Scientist: The target is the CRISPR type III-B/RAMP module-associated protein Cmr5 from a Thermoprotei archaeon.

Target sequence: MMERVEEIALELVEEVCKVCKGSREGEDVLKAFRARARNMATQLYFSGTALVVSICAARSSVEAVEKGLKARAISELAHICNQRELTGEKAAYAIYGAAILYALRALGTISSQSFADAVRELMDNRLADIVAWQFATWLKRFSEAYIHEG

Starting binder: MEYDSANMSFAEKKAYYIEMLEYLLEHGSTKKGFSISTPEEIAKAEEFLDYLYAAPDSEDVDTSKFIDDF

Here is the predicted structure of the unmutated complex.
């Protein structure tokens, strides 16, 4: 409970940049992640966190997104960038969904340890939606500042 | 659980956000409880809705414009 929303978002963007830079595949993940951070914040605003993390899992995998509920450090999520079975856009969805779940868990907003339980915990959880929206807003801002499309 | 909201066509995406923005402006809040109240917030939502109305169905609308000023 000592971390702030913006600190978690900054660390995530820093780690994603650190891990994904240096290879063509990683750069593709990084650009796709920036696009997700820019676009999914609005979807979260209108439709809520449960839908957003579910879309992320559907576009990648439940296992990858579920890492947000289990990771001990943000760097573990950034390493999704190096997984062979996830392509650039799929990896970006996985990192984004896992990041949302990680932030909510780190801030004490949710406590579920499986994806299915987390979705159930999120479905009518206004506090989680508020915290996730704040996190998504900062994630968008830092992604735009640190990741450039060209 | 395999609903495919993530597989919406560009036209379906646009229609979804038009519906969401119309609801927001009519009620002052989203169905998830996110409210707008200041003249600036209302004007921003109206501007974004005008953008969506004008966008052709072939365009992948840029929803990041809604939050660019926050």
């Amino acid at each position: 409970m000592m971390e702030r929303v913006e600190e978690i978002a900054l660390e995530l963007v820093e780690e994603v940049c650190k891990v994904c830079k240096g290879s063509r595949e990683g750069e593709d993940v990084l650009k796709a992640f920036r696009a997700r951070a820019r676009n999914m914040a609005t979807q979260l605003y209108f439709s809520g966190t449960a839908l957003v993390v579910s879309i992320c899992a559907a576009r990648s995998s439940v296992e990858a997104v579920e890492k947000g509920l289990k990771a001990r450090a943000i760097s573990e999520l950034a390493h999704i960038c190096n997984q062979r079975e996830l392509t650039g856009e799929k990896a970006a969805y996985a990192i984004y969904g896992a990041a949302i779940l990680y932030a909510l868990r780190a801030l004490g907003t949710i406590s579920s340890q499986s994806f299915a339980d987390a979705v159930r915990e999120l479905m009518d959880n206004r506090l989680a939606d508020i915290v996730a929206w704040q996190f998504a807003t900062w994630l968008k801002r830092f992604s735009e500042a640190y990741i450039h499309e060209g | 659980m395999e609903y495919d909201s993530a597989n919406m066509s560009f036209a379906e995406k646009k229609a979804y956000y038009i519906e969401m923005l119309e609801y927001l402006l009519e009620h002052g809040s989203t169905k998830k409880g996110f409210s707008i109240s200041t003249p600036e917030e209302i004007a921003k939502a109206e501007e974004f809705l005008d953008y969506l109305y004008a966008a052709p169905d072939s365009e992948d609308v840029d929803t990041s414009k809604f939050i660019d000023d926050f």

Colleague: All structures and effects here come from computation, with no experimental measurement.

Scientist: The first mutant combines Met20→Ile and Thr63→Asn in the binder. Met20 rests on target Phe46, while Thr63 contacts target Thr42 and hydrogen-bonds to it and to the Asn39 backbone. What happens?

Colleague: Predicted affinity falls sharply, and no reliable binding pose emerges. Both substitutions reshape helical residues facing the target, so either could be responsible.

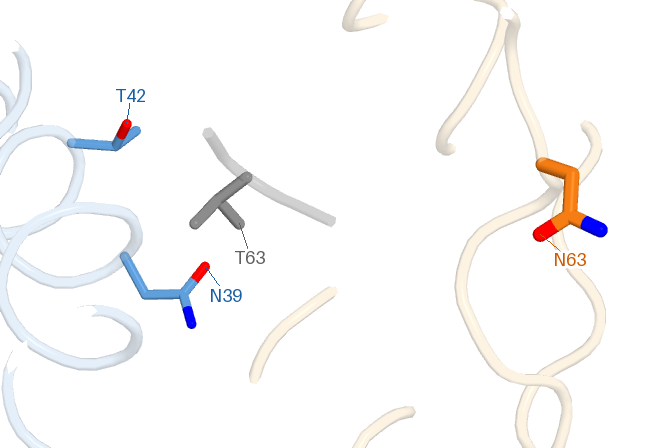
Thr63→Asn is overlaid on the earlier pose near Asn39 and Thr42, with the old side chain gray, the new one orange and target residues blue. Here and below, any dashes link polar atoms that lie close in one sampled model; the description keeps to bonds found in a majority of the models.

Scientist: What about Thr63→Phe with Ile67→Asp? Ile67, in the same third helix, lies against target Ala41, Trp133 and Lys140.

Colleague: That ranks far lower, again without a dependable pose. A ring may be too bulky at 63, or a charge may be costly beside the target's tryptophan.

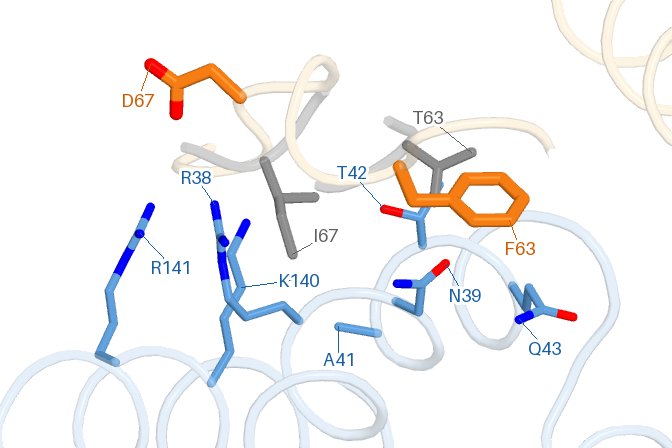
Thr63→Phe and Ile67→Asp are shown with target Asn39, Ala41, Thr42 and Lys140.

Scientist: And Asp68→Leu? This loop aspartate forms a salt bridge with target Lys140, but also sits near the like-charged Glu144.

Colleague: The predicted effect is strongly negative, and the binder's placement becomes uncertain. Aspartate's particular fit with the lysine probably outweighs any repulsion from the glutamate.

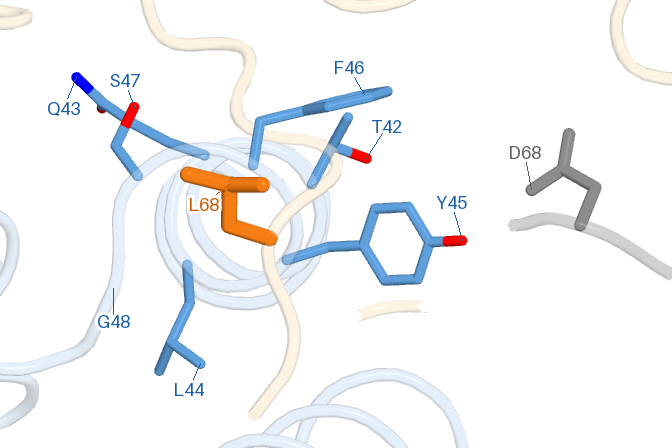
Asp68→Leu is overlaid on the earlier pose, with target residues Thr42 to Gly48 drawn.

Scientist: Next is Phe34→Met, in a loop touching target Tyr45, Asp129, Ile130 and Trp133.

Colleague: Predicted affinity rises, making this the working design. Methionine keeps the same partners, and its flexible, nonpolar chain may fit among them better than a rigid ring. Elsewhere, binder Tyr3 gains contact with target Gln43, while Ala6 loses its hydrogen bond to target Arg59 and Lys32 leaves target Gly48.

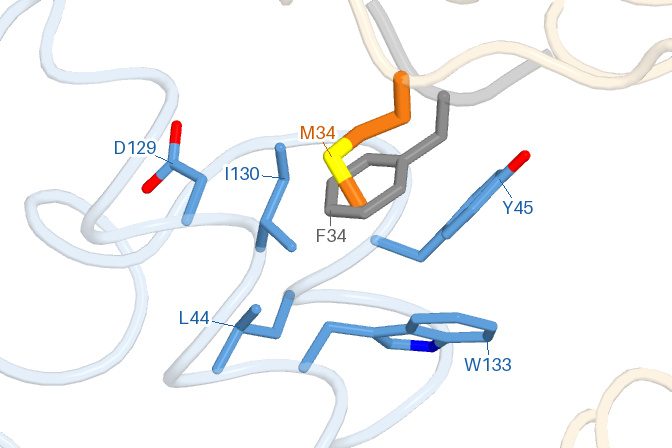
Phe34→Met is shown among target Tyr45, Asp129, Ile130 and Trp133.

Scientist: Now take Ser64→Ala with Ile67→Ala. Ser64 hydrogen-bonds to target Arg38, and Ile67 currently touches target Ala41 and Lys140.

Colleague: This is expected to be a stronger binder, and both alanines join the working design. Ala64 still touches Arg38, without the hydrogen bond, and Ala67 meets Trp133 and Lys140. Binder Phe66 and Phe70 now reach Trp133, and the Phe70 backbone bonds to target Arg141. Small, helix-favoring residues may let this helix settle better, though neither can be credited alone.

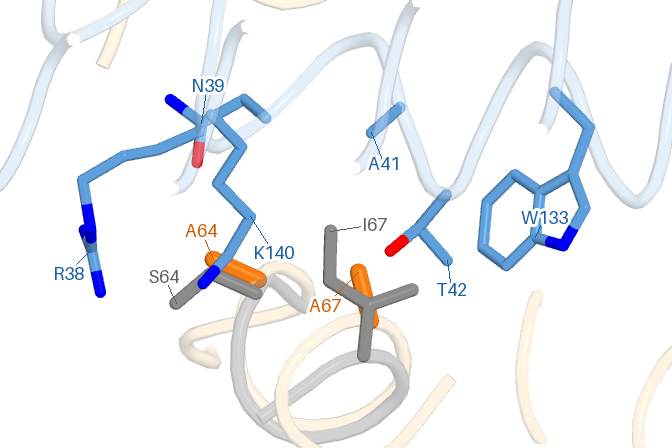
Ser64→Ala and Ile67→Ala appear with target Arg38, Ala41, Trp133 and Lys140.

Scientist: Ala6, in the opening loop, now only grazes target Arg59. What does Ala6→Asp do?

Colleague: Predicted affinity is essentially unchanged, so the working design keeps alanine. Asp6 does form a salt bridge with Arg59, but the cost of shedding water may cancel the attraction.

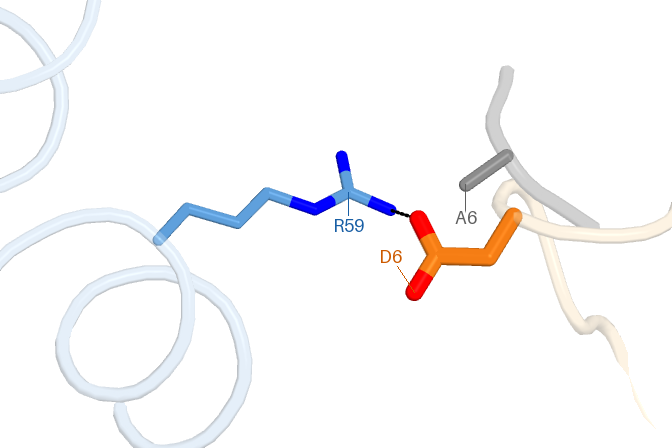
Ala6→Asp is shown beside target Arg59.

Scientist: How about Ser5→Glu, Lys32→Arg and Thr63→Ile? Ser5 brushes target Arg59, Lys32 lies on target Ser47, and Thr63 contacts target Thr42, including through a backbone hydrogen bond.

Colleague: Together they are predicted to impair binding severely. With no trustworthy pose and changes at three separate sites, the cause stays open.

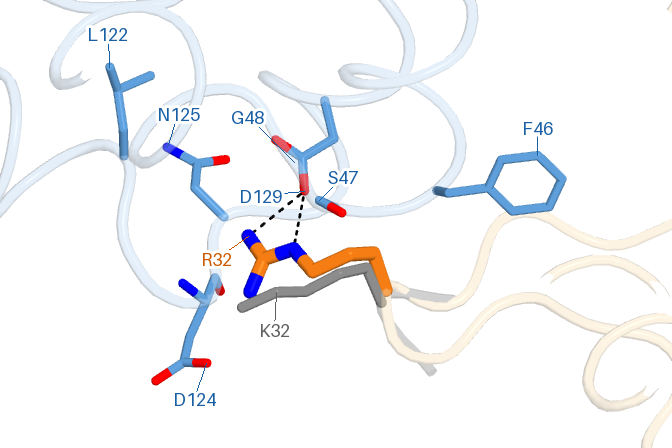
Lys32→Arg is shown near target Phe46, Ser47, Gly48 and Asp129.

Scientist: Ala64 sits against target Arg38. What about Ala64→Phe?

Colleague: It ranks much lower, and the complex cannot be modelled with confidence. Aromatic rings can stack on arginine, but this position probably lacks the room.

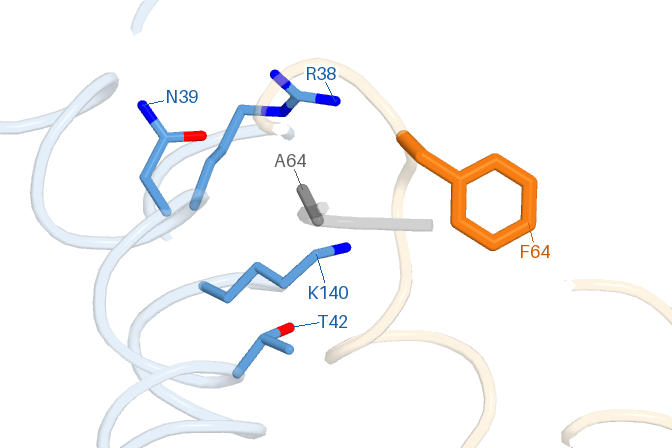
Ala64→Phe is overlaid on the earlier pose near target Arg38, Asn39, Thr42 and Lys140.

Scientist: Then Phe66→Trp with Phe70→Tyr? Phe66 nestles among target Thr42, Tyr45, Phe46 and Trp133, and the terminal Phe70 touches Trp133 and bonds to Arg141.

Colleague: The predicted effect is neutral, and neither is kept. Trp66 retains the same neighbors, Tyr70 makes no lasting contact, and binder Met34 loses target Asp129. Position 66 seems to accommodate a larger ring, although opposing effects could be cancelling.

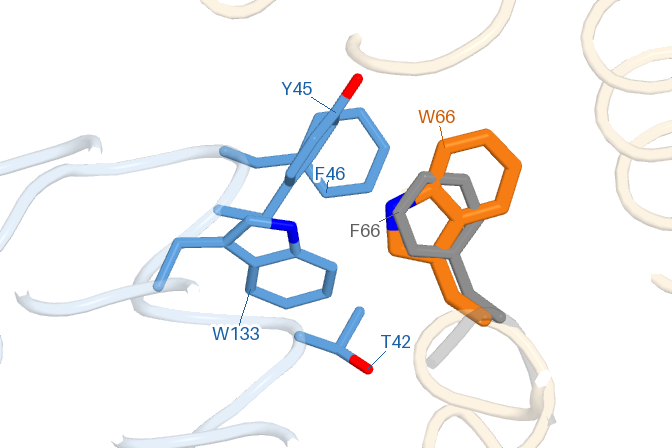
Phe66→Trp is shown among target Thr42, Tyr45, Phe46 and Trp133.

Scientist: What follows from Thr30→Gly? That loop threonine leans on target Tyr45 and Phe46.

Colleague: Predicted affinity drops steeply. Glycine has no persistent contact with the target, and a new contact between binder Leu24 and Tyr45 does not compensate. The substitution probably uncovers part of the aromatic patch and loosens the loop.

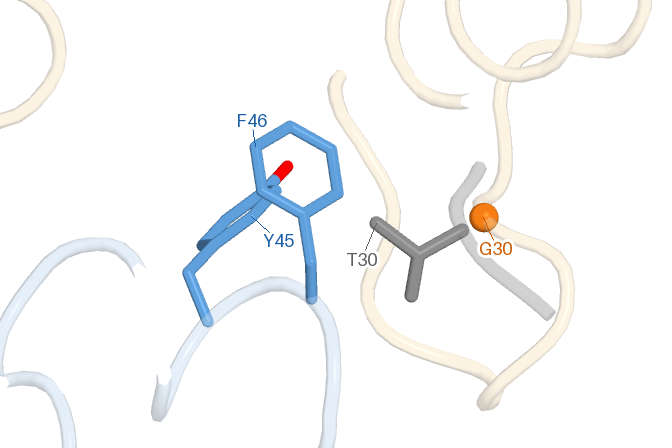
Thr30→Gly is shown beside target Tyr45 and Phe46.

Scientist: Consider Tyr17→His, Leu21→Met and Met34→Gln. In the first helix, Tyr17 touches target Thr42 and Phe46, and Leu21 touches Phe46. Met34 sits among target Tyr45, Asp129, Ile130 and Trp133.

Colleague: This is expected to be a much weaker binder, with no well-defined pose. Histidine and glutamine bring polar groups to largely hydrophobic contacts, a plausible cause that this combination cannot isolate.

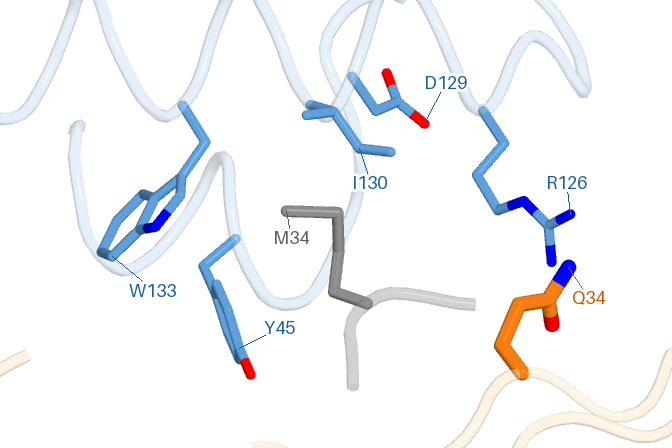
Met34→Gln is overlaid on the earlier pose near target Tyr45, Asp129, Ile130 and Trp133.

Scientist: And Met20→Gln, which changes another neighbor of target Phe46?

Colleague: It ranks about level, so methionine stays. Gln20 still lies against Phe46. Its similar length and unbranched stem may preserve the contact while leaving the amide exposed to water.

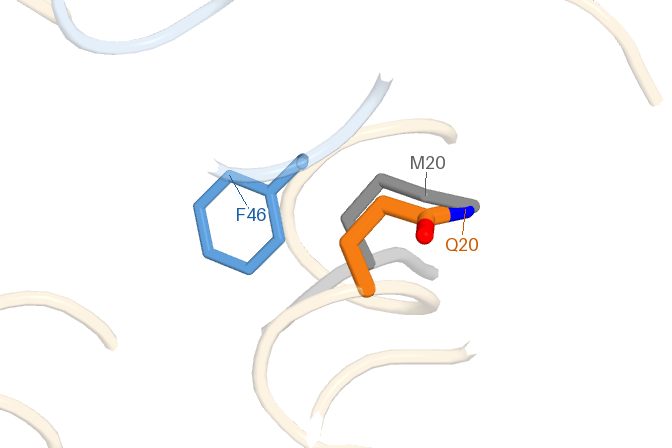
Met20→Gln is shown next to target Phe46.

Scientist: Next come Tyr3→Ser, Leu21→Tyr and Lys32→Ser. The original residues touch target Gln43, Phe46 and Ser47, respectively.

Colleague: The predicted effect is heavily negative, and no convincing arrangement is found. The serines could give up contact surface, or tyrosine could crowd Phe46, but their contributions are inseparable.

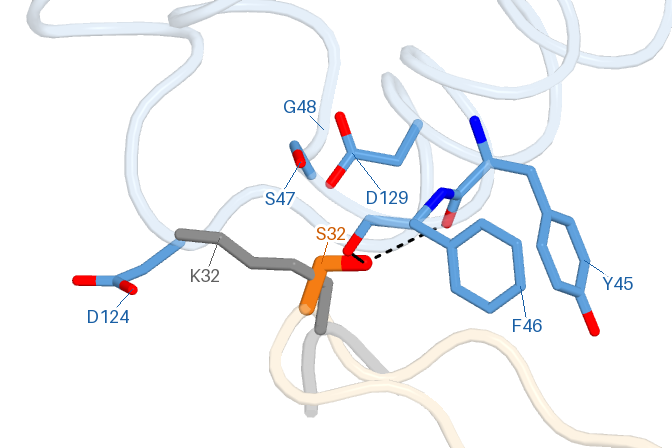
Lys32→Ser is shown near target Phe46, Ser47, Gly48 and Asp129.

Scientist: What about Met34→Asn with Ala64→Gln? Met34 spans the target patch from Tyr45 to Trp133, and Ala64 touches target Arg38.

Colleague: Predicted affinity falls a long way, despite new hydrogen bonds. Asn34 bonds to target Arg126 and the Tyr45 backbone, and Gln64 to target Arg38 and Glu144. However, position 34 loses Asp129, Ile130 and Trp133, binder Phe66 and Ala67 also lose Trp133, and binder Asp62 loses its salt bridge to Arg38. The polar gains apparently cannot replace those contacts.

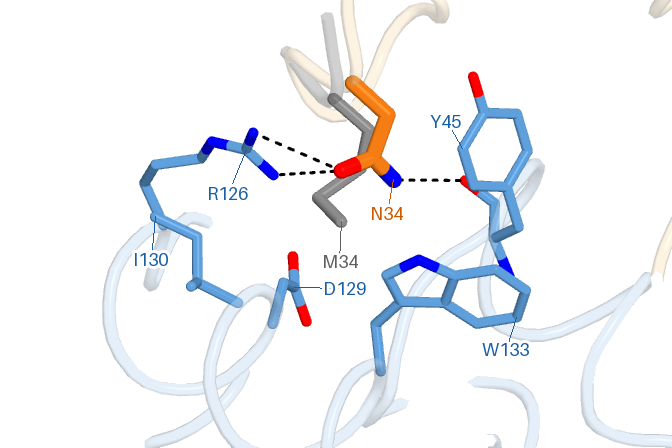
Met34→Asn is shown with target Tyr45, Arg126, Asp129, Ile130 and Trp133.

Scientist: Now Ala6→Asp, Thr63→Ile and Phe70→Gln. Ala6 skims target Arg59, Thr63 contacts target Thr42, and Phe70 meets target Trp133 and Arg141.

Colleague: They are predicted to improve binding, and all three enter the working design. Asp6 pairs with Arg59, while Ile63 keeps the backbone bond to Thr42 and lies against both Thr42 and Asn39. Gln70 has no stable contact, but binder Asp69 gains a salt bridge to Arg141. In the first helix, Leu24 gains target Tyr45 and Tyr17 loses Thr42.

Isoleucine branches like threonine and adds nonpolar surface, which may help, though no substitution is isolated here. Its presence also suggests that Glu5 or Arg32 contributed to the earlier drop with Ile63.

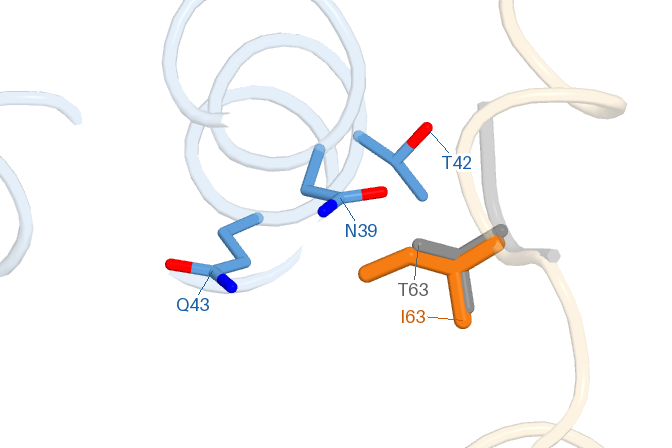
Thr63→Ile is shown with target Asn39, Thr42 and Gln43.

Scientist: What does Asp68→Glu do to the site that pairs with target Lys140, near Glu144?

Colleague: It ranks far lower, with no reliable pose. Charge alone is evidently insufficient. The extra carbon may misplace the carboxylate or bring it nearer Glu144.

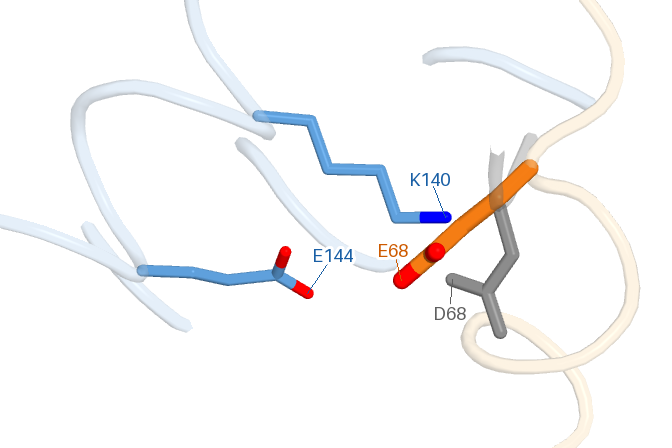
Asp68→Glu is shown near target Lys140 and Glu144.

Scientist: And Tyr17→Gly, where the ring rests on target Phe46?

Colleague: It is predicted to impair binding greatly, and the binder shifts. Gly17 makes no steady contact, binder Ser5 and Asp6 lose target Arg59, and Leu24 loses target Tyr45. Binder Met1 now bonds to target Gln43, and Glu2 to target Arg59 and Tyr93. The ring probably helps seat the helix, which glycine may also destabilize.

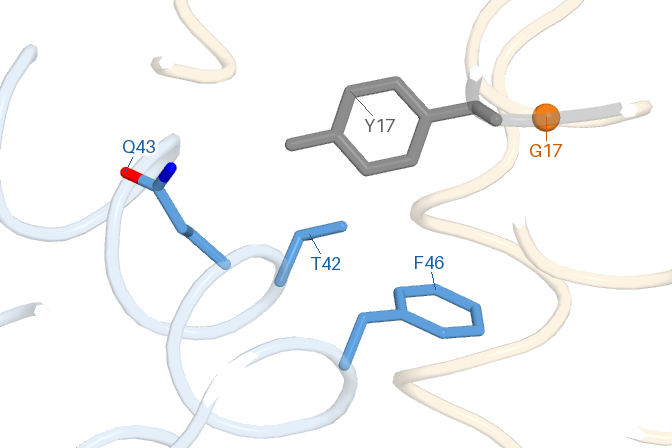
Tyr17→Gly is shown with target Thr42, Gln43 and Phe46.

Scientist: How about Met34→Ile with Ala67→Ser? Both original residues touch target Trp133. Met34 also meets Tyr45, Asp129 and Ile130, and Ala67 meets Lys140.

Colleague: A much weaker binder is expected. Ile34 keeps only Tyr45 and Asp129. Ser67 and the binder's Ala64 backbone hydrogen-bond to Lys140, but neither substituted residue reaches Trp133. Losing that ring is a likely cause, with isoleucine perhaps lacking methionine's reach.

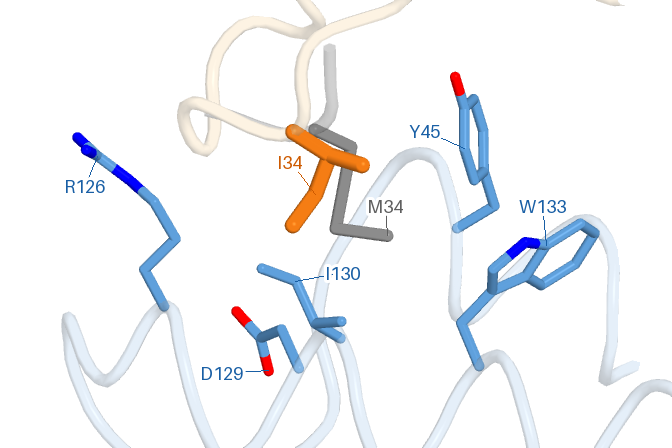
Met34→Ile is shown with target Tyr45, Asp129, Ile130 and Trp133.

Scientist: Then there is Ile63→Leu with Phe66→Ala. Ile63 covers target Asn39 and Thr42, and Phe66 contacts target Thr42, Tyr45, Phe46 and Trp133.

Colleague: Predicted affinity falls drastically, leaving the pose unresolved. Removing the ring probably opens a cavity in the interface, although leucine's different branching could contribute.

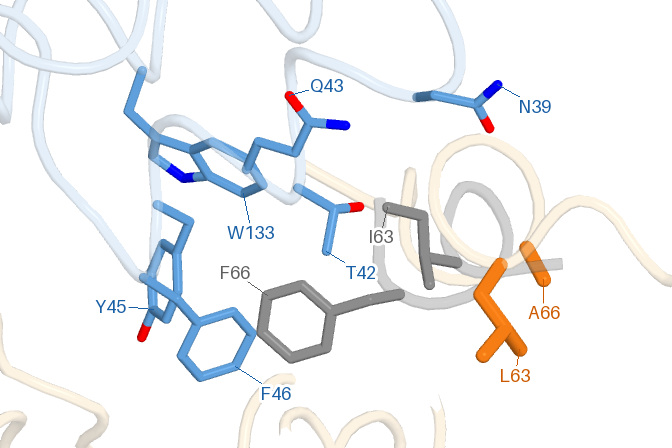
Ile63→Leu and Phe66→Ala are overlaid on the earlier pose near target Asn39, Thr42, Tyr45, Phe46 and Trp133.

Scientist: Which design is best overall?

Colleague: The one carrying Ala6→Asp, Phe34→Met, Thr63→Ile, Ser64→Ala, Ile67→Ala and Phe70→Gln. It ranks far higher than the start, and its interface is predicted with confidence.

Final binder: MEYDSDNMSFAEKKAYYIEMLEYLLEHGSTKKGMSISTPEEIAKAEEFLDYLYAAPDSEDVDIAKFADDQ

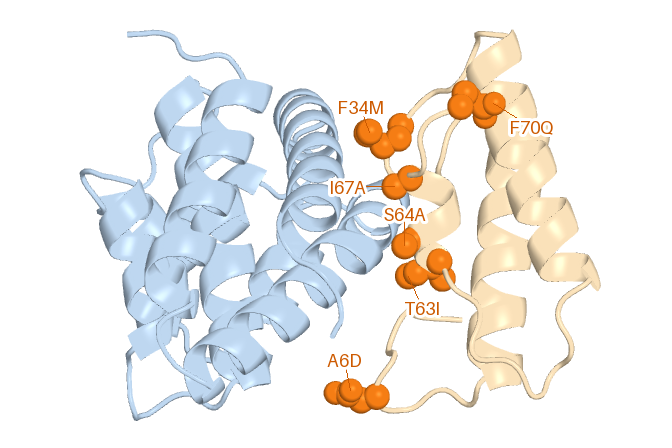
The whole final complex shows the target in pale blue and the binder in pale orange, with side chains that differ from the start as orange spheres.

Scientist: So what does this target want from a binder?

Colleague: The predictions favor close coverage of target Tyr45, Phe46 and Trp133. On the binder, that means the Tyr17 ring, Thr30, a long flexible methionine at 34 and an aromatic at 66, supported by Leu21 and Leu24. Along the third helix, they favor isoleucine at 63 with alanines at 64 and 67, though these were gained in combinations.

Around that core, binder acids meet the target's basic residues. Position 68 specifically favors aspartate for target Lys140, whereas the Asp6 bridge to target Arg59 adds little alone. Positions 20 and 70 appear more tolerant.

The predictions argue against glycine at 17 or 30, bulk at 64, replacing Asp68, and trading contact with target Trp133 for extra hydrogen bonds.